Designing a minibinder against a Pseudomonas FluMu N-terminal domain protein

A tyrosine on a loop is the lone aromatic residue at this site on the Mu-like prophage FluMu N-terminal domain-containing protein from Pseudomonas. The loop continues through an arginine and a threonine into strands that mix polar and hydrophobic side chains. The binder is an 84-residue helical miniprotein that faces this surface with its second and third helices.

Target sequence: MAKPIKGDSAEQSAPPVVAQVKYRDTVYRTRTLILQGGRALPVKAFTVAVNQDDEQALAYLAAHPDLELIQE

Starting binder: SEDERKKRAGIMAFGKLLEELRKKGNPKVDTAIRIFENYVEEPAPEASFKEFIQFVEDLANYLKDEKEIANAVKEFAEKLKAMQ

This is the structural model for those sequences.
């Protein structure tokens, strides 16, 4: 099962795509970032990505001394 | 590898510590256990021993307002560091 079925009437409309904002972890390739409320964000391959509307995560990532915003 | 064995042993021991701390009935410990359980599934298999130690330290920071609990987790992290 590769992913949720989009239906057969040809390709169903995909769910809305929320743009991602990415940060580079300058210290660890792999870690679990833990927000104040106990929500966790995975760093994989020195990268963490969150939705652009995710205000809590963006505030945390922007304030984190080890993380740098990745610009396209 | 030696680091992988240390990581696996540390994960098992940390799980036991968290279960002991759970007896205090603090909801932040329940949250820490959930975070740890998810960590064991991913990314623990790919993480280094050093990265696991950082995870324990980050969890101690999450628990920082619970001084006695946070100190127990910090002491565990220090024991892991001594094994490096």
């Amino acid at each position: 099962m590769a992913k949720p079925i989009k239906g057969d009437s040809a390709e169903q409309s995909a769910p809305p795509v929320v743009a991602q904002v990415k940060y580079r972890d300058t210290v660890y390739r792999t870690r679990t970032l833990i927000l104040q409320g106990g929500r966790a964000l995975p760093v994989k391959a020195f990268t963490v990505a969150v939705n652009q509307d995710d205000e809590q995560a963006l505030a945390y990532l922007a304030a984190h001394p080890d993380l740098e915003l990745i610009q396209e | 590898s030696e680091d992988e064995r240390k990581k696996r042993a540390g994960i098992m021991a940390f799980g036991k510590l968290l279960e002991e701390l759970r007896k205090k009935g603090n909801p932040k410990v329940d949250t820490a256990i959930r975070i740890f359980e998810n960590y064991v599934e991913e990314p623990a298999p790919e993480a280094s021993f050093k990265e696991f130690i950082q995870f324990v330290e980050d969890l101690a920071n999450y628990l920082k307002d619970e001084k006695e609990i946070a100190n127990a987790v910090k002491e565990f992290a220090e024991k892991l560091k001594a094994m490096q």

All structures and binding outcomes here are computed predictions, and none comes from an experiment. Each round tests a substitution in the working design, meaning the best binder so far.

Round 1. Binder glutamate 51, on helix 3, changes to aspartate. The glutamate lies against target Tyr28 and Thr30 and hydrogen bonds to the backbone of target Arg29 and Thr30. The predicted effect is strongly negative, and Glu51 stays. The variant has no reliable docked position, so its contacts cannot be read. Aspartate keeps the charge but is one methylene shorter, which suggests that the carboxylate needs the full length of glutamate to reach the loop.

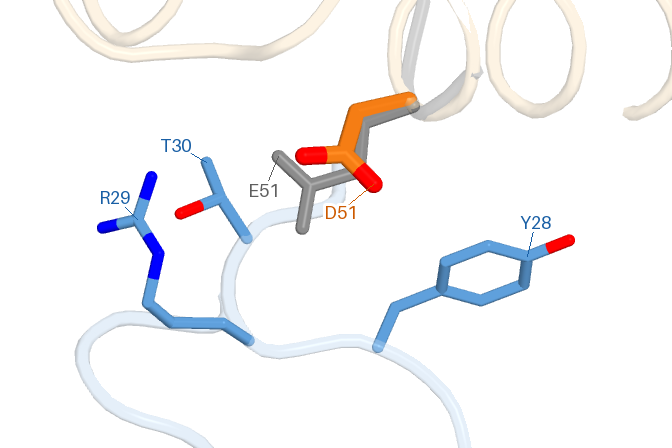
Binder glutamate 51 (gray) to aspartate (orange), overlaid on the earlier design's pose, with target Tyr28, Arg29 and Thr30 in blue. In every panel, a dashed line is a polar contact in that particular model; the text goes by what most predictions agree on, which may be fewer bonds.

Round 2. The substitution is binder glutamate 51 to phenylalanine, again replacing the side chain that holds the target loop from Tyr28 to Thr30. This variant ranks far worse and is dropped. No trustworthy complex emerges. A ring could in principle stack against the target's tyrosine, but it cannot replace a carboxylate's hydrogen bonds, and those are probably what matters.

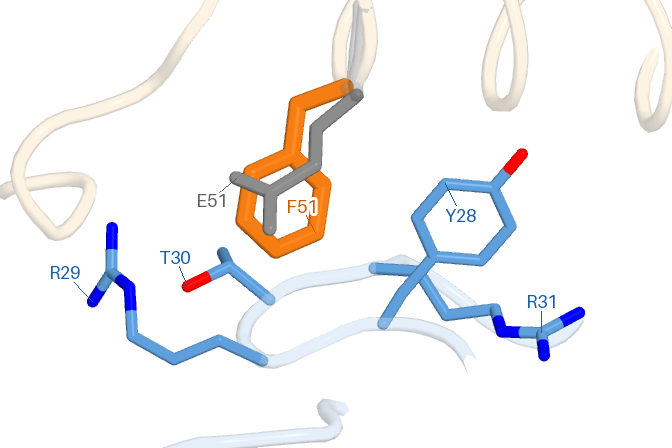
Binder glutamate 51 to phenylalanine, overlaid on the earlier pose, with target Tyr28, Arg29, Thr30 and Arg31.

Round 3. Next comes binder glutamate 51 to isoleucine, exchanging the partner of the target's Arg29 and Thr30 backbone for a branched hydrocarbon. The modelled interface deteriorates sharply, so the glutamate remains. The binder's placement is again uncertain. With a shorter acid, an aromatic and an aliphatic residue all faring badly, the position appears to need both reach and a hydrogen bond acceptor.

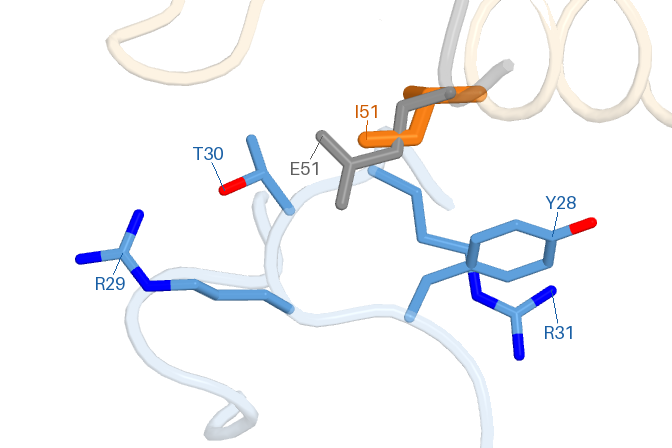
Binder glutamate 51 to isoleucine, beside target Tyr28, Arg29, Thr30 and Arg31.

Round 4. Farther along helix 3, binder tyrosine 62 changes to asparagine. The tyrosine covers target Ile34, Gln36 and Gly38. The substitution is predicted to destabilize the complex severely and is not kept. No dependable binding geometry is found, perhaps because a small polar amide cannot cover the isoleucine and glycine as a broad ring does.

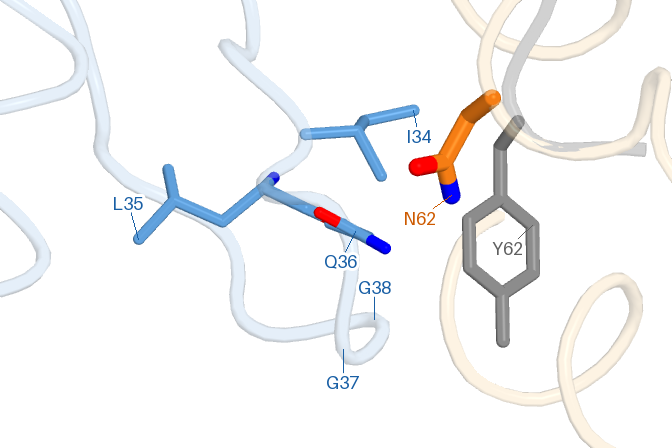
Binder tyrosine 62 to asparagine, overlaid on the earlier pose, with target Ile34 through Gly38.

Round 5. On helix 2, binder isoleucine 35 changes to alanine. The isoleucine also rests on target Ile34 and Gly38. Trimming it is expected to reduce affinity greatly, and the working design stands. The variant cannot be placed on the target with confidence. Glycine has no side chain to offer, so the binder likely has to supply the bulk that fills this hydrophobic contact.

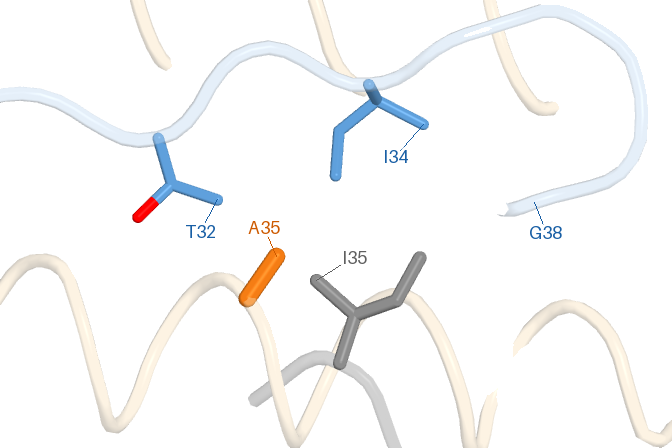
Binder isoleucine 35 to alanine, with target Thr32, Ile34 and Gly38.

Round 6. Binder phenylalanine 55, which sits on helix 3 against target Thr32, changes to tyrosine. The variant ranks much worse, so Phe55 is retained. Its bound arrangement is unresolved. Since the only addition is a hydroxyl, a reasonable inference is that the tip of the ring has no room or no hydrogen bond partner for it.

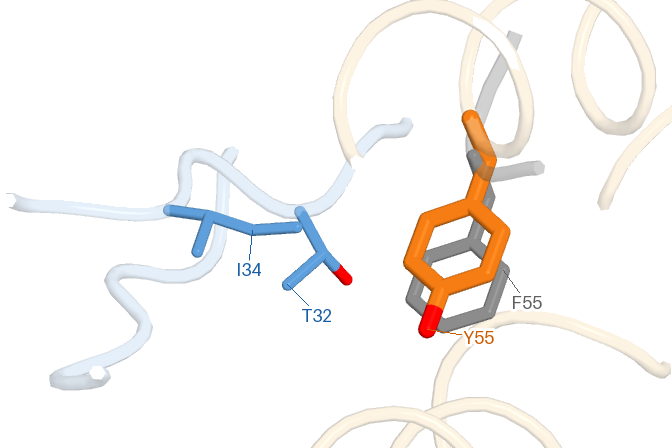
Binder phenylalanine 55 to tyrosine, near target Thr32 and Ile34.

Round 7. Binder tyrosine 39 changes to phenylalanine at a helix 2 position that only grazes target Thr32. The predicted effect is negative, and the tyrosine stays. Phenylalanine makes the same faint contact, so the contacts do not explain the loss. The hydroxyl may help within the binder itself.

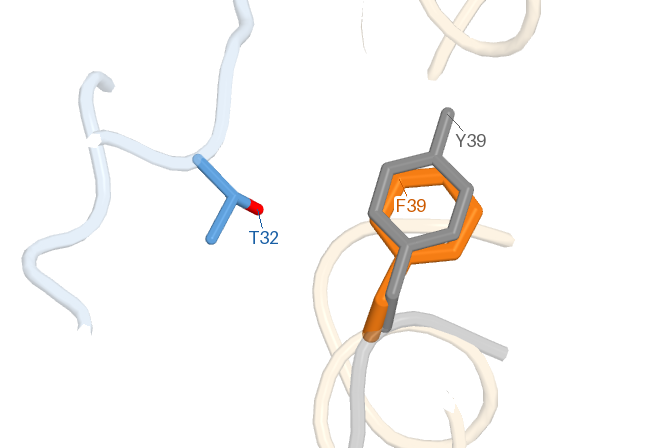
Binder tyrosine 39 to phenylalanine, next to target Thr32.

Round 8. Binder aspartate 30, on helix 2 and without a lasting target contact, changes to asparagine. The variant ranks better and becomes the working design. Asn30 has no regular partner on the target either, while binder Pro43 loses its contact with target Thr30. Removing a negative charge may help indirectly, but no new interaction accounts for the gain.

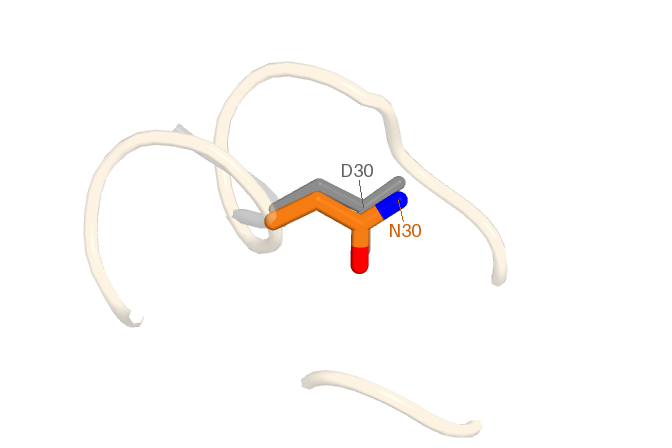
Binder aspartate 30 to asparagine, with no target residue close enough to draw.

Round 9. Binder tyrosine 62, lying over target Ile34, Gln36 and Gly38, changes to phenylalanine. The modelled interface deteriorates, and Tyr62 is kept. The new ring still meets Ile34 and Gly38 but not Gln36, and binder Pro43 returns to target Thr30. The penalty is smaller than it was for asparagine, suggesting that the ring does much of the work and the hydroxyl adds something further.

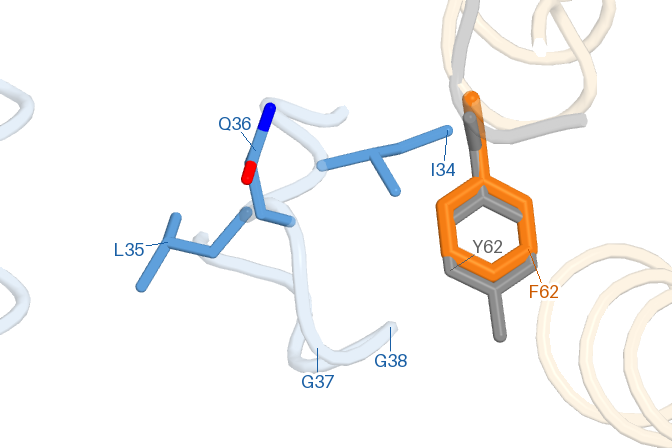
Binder tyrosine 62 to phenylalanine, with target Ile34 through Gly38.

Round 10. On helix 1, binder lysine 16 changes to arginine. The lysine has no consistent contact with the target. The predicted effect is neutral, and the substitution is not carried forward. Arginine also stays out of the interface, where exchanging one positive side chain for another probably matters little.

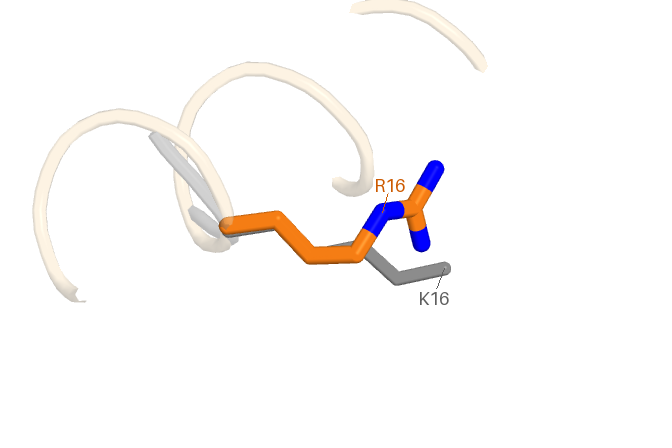
Binder lysine 16 to arginine, with no target residue in drawing range.

Round 11. Binder glutamate 57, a helix 3 residue that does not regularly meet the target, changes to lysine. This is expected to enhance affinity, and Lys57 joins Asn30 in the working design. The lysine finds no lasting target partner, although binder Pro43 regains its contact with target Thr30. Like round 8, this makes the binder less negative, so an electrostatic effect is possible, as is a small adjustment of the helices.

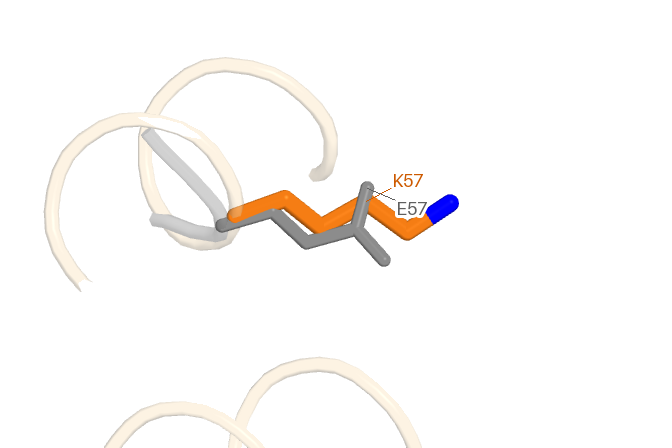
Binder glutamate 57 to lysine, with no target residue near enough to show.

Round 12. Binder proline 43, which leans on target Thr30 from helix 2, changes to glutamine. The modelled interface improves, and the working design takes up Gln43. The glutamine touches target Thr30 and Pro42, and it hydrogen bonds to target Thr32 and to the backbone of target Arg31 and Val43. Binder Ala47 now reaches target Thr30, while binder Tyr62 lets go of target Gln36. An amide can both donate and accept hydrogen bonds, which likely lets it bridge these strand residues in a way proline cannot.

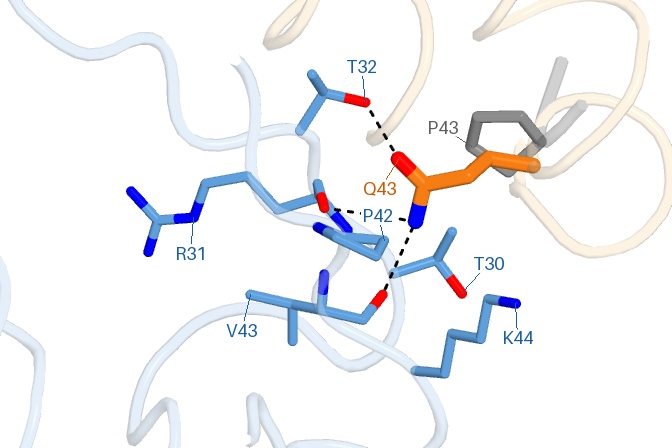
Binder proline 43 to glutamine, with target Thr30 through Thr32 and Pro42 through Lys44.

Round 13. Binder lysine 79, on helix 4 with no persistent target contact, changes to glutamate. The ranking is essentially unchanged, so the lysine stays. The glutamate does not engage the target either. That a charge reversal is tolerated here argues against net charge alone as the explanation for rounds 8 and 11.

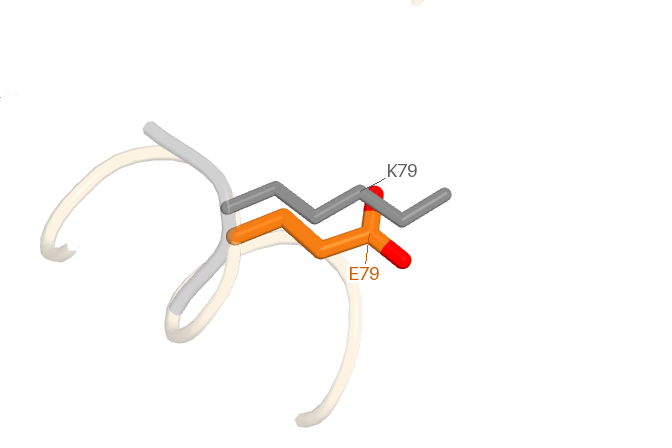
Binder lysine 79 to glutamate, with no target residue close enough to appear.

Round 14. On helix 3, binder glutamine 54 changes to tyrosine. The glutamine both rests against target Tyr28 and hydrogen bonds to it. The substitution is predicted to destabilize the complex substantially and is discarded. The new ring still touches Tyr28, but the hydrogen bond is gone. Binder Gln43 also loses its hydrogen bond to target Thr32 while picking up a contact with target Lys44. Aromatic packing apparently does not make up for the lost polar interactions.

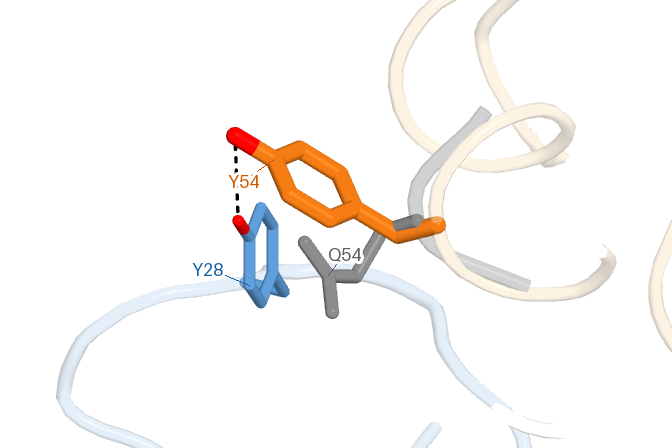
Binder glutamine 54 to tyrosine, beside target Tyr28.

Round 15. Binder glutamate 46, which brushes target Arg29 and Thr30 from the end of helix 2, changes to phenylalanine. Predicted affinity stays about level, and the working design keeps Glu46. Phe46 forms a hydrogen bond to target Thr30 through its own backbone. That bond does not use the ring, and the side chain here seems to matter little.

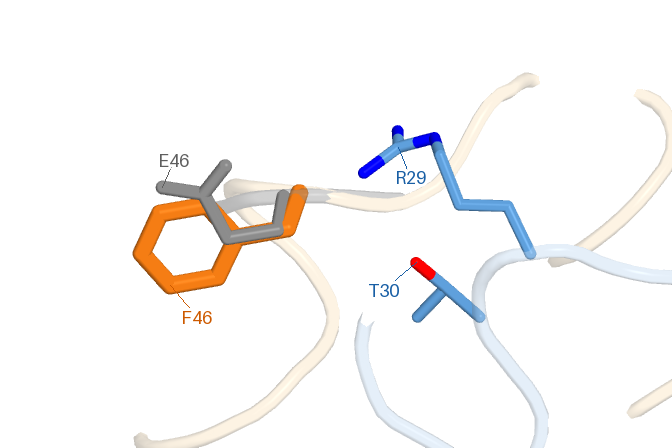
Binder glutamate 46 to phenylalanine, with target Arg29 and Thr30.

Round 16. Binder arginine 34, on helix 2 and lacking a stable target partner, changes to threonine. The variant ranks about the same and is set aside. Threonine makes no sustained contact either. Although the position adjoins binder Ile35, consecutive helix residues point about 100 degrees apart, which may explain their different sensitivity.

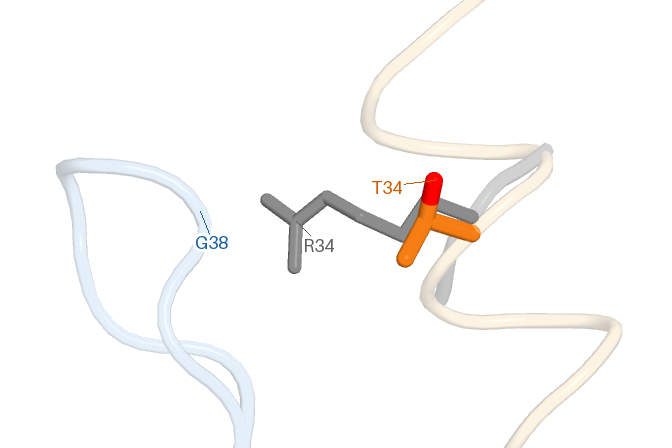
Binder arginine 34 to threonine, with target Gly38.

Round 17. Binder tyrosine 39, still in only glancing contact with target Thr32, changes to glutamine. The predicted effect is large and negative, so Tyr39 remains. Glutamine skims the same threonine, leaving the contacts uninformative. Phenylalanine cost less in an earlier working design, so both ring and hydroxyl may support the shape of the binding face.

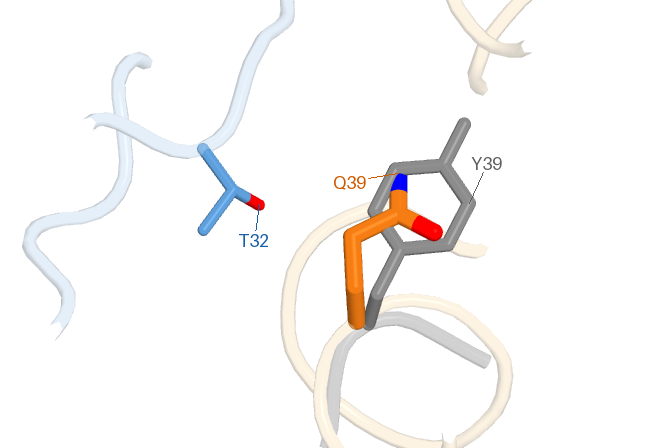
Binder tyrosine 39 to glutamine, next to target Thr32.

Round 18. Binder glutamine 43 changes to tyrosine. The glutamine sits against target Thr30 and Pro42 and hydrogen bonds to target Thr32 and the backbone of target Arg31 and Val43. The modelled interface deteriorates drastically, and Gln43 stays. The variant yields no credible bound structure. Like proline, tyrosine lacks the side-chain amide, and its bulky ring may also crowd the strands.

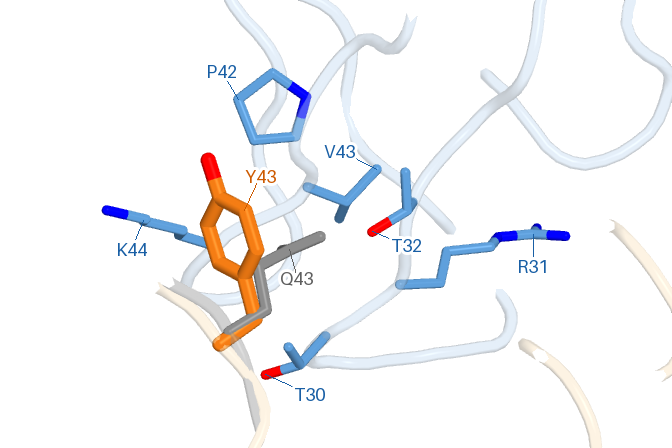
Binder glutamine 43 to tyrosine, with target Thr30 through Thr32 and Pro42 through Lys44.

The best design overall is the one from round 12, combining aspartate 30 to asparagine, glutamate 57 to lysine and proline 43 to glutamine. It ranks far better than the starting binder, and its interface is predicted with confidence.

Final binder: SEDERKKRAGIMAFGKLLEELRKKGNPKVNTAIRIFENYVEEQAPEASFKEFIQFVKDLANYLKDEKEIANAVKEFAEKLKAMQ

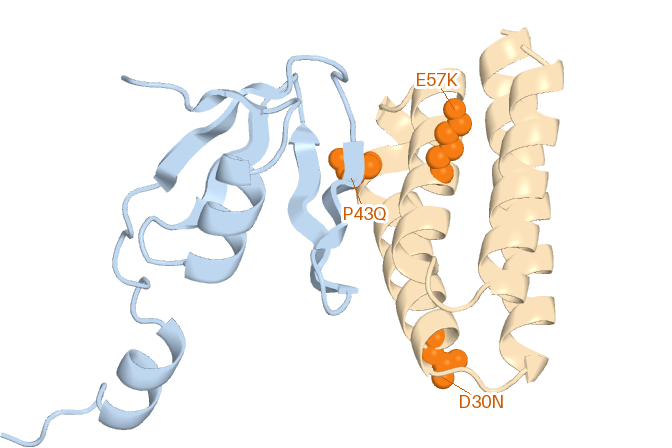
The whole final complex, with the target in pale blue, the binder in pale orange and the side chains that differ from the start as orange spheres.

Against this target, the predictions favor polar side chains long enough to reach its backbone and its loop tyrosine. Binder Glu51 holds the backbone of target Arg29 and Thr30, binder Gln54 hydrogen bonds to target Tyr28, and binder Gln43 links target Arg31, Thr32 and Val43. The aromatic replacement tried at each of these positions is strongly disfavored, as are aspartate and isoleucine at position 51.

Beside these polar anchors, the predictions favor substantial hydrophobic side chains, with binder Ile35 and Tyr62 over target Ile34 and Gly38, and binder Phe55 on target Thr32. Binder Thr31 and Ala47 complete the surface at target Gly38 and Thr30 respectively, though neither is tested by substitution. The modelled results advise against shrinking binder positions 35 or 62, adding a hydroxyl at 55 or removing it at 62, and they favor keeping Tyr39 despite its marginal contact. Away from the interface, they prefer Asn30 and Lys57 in the binder, for reasons the contacts leave open.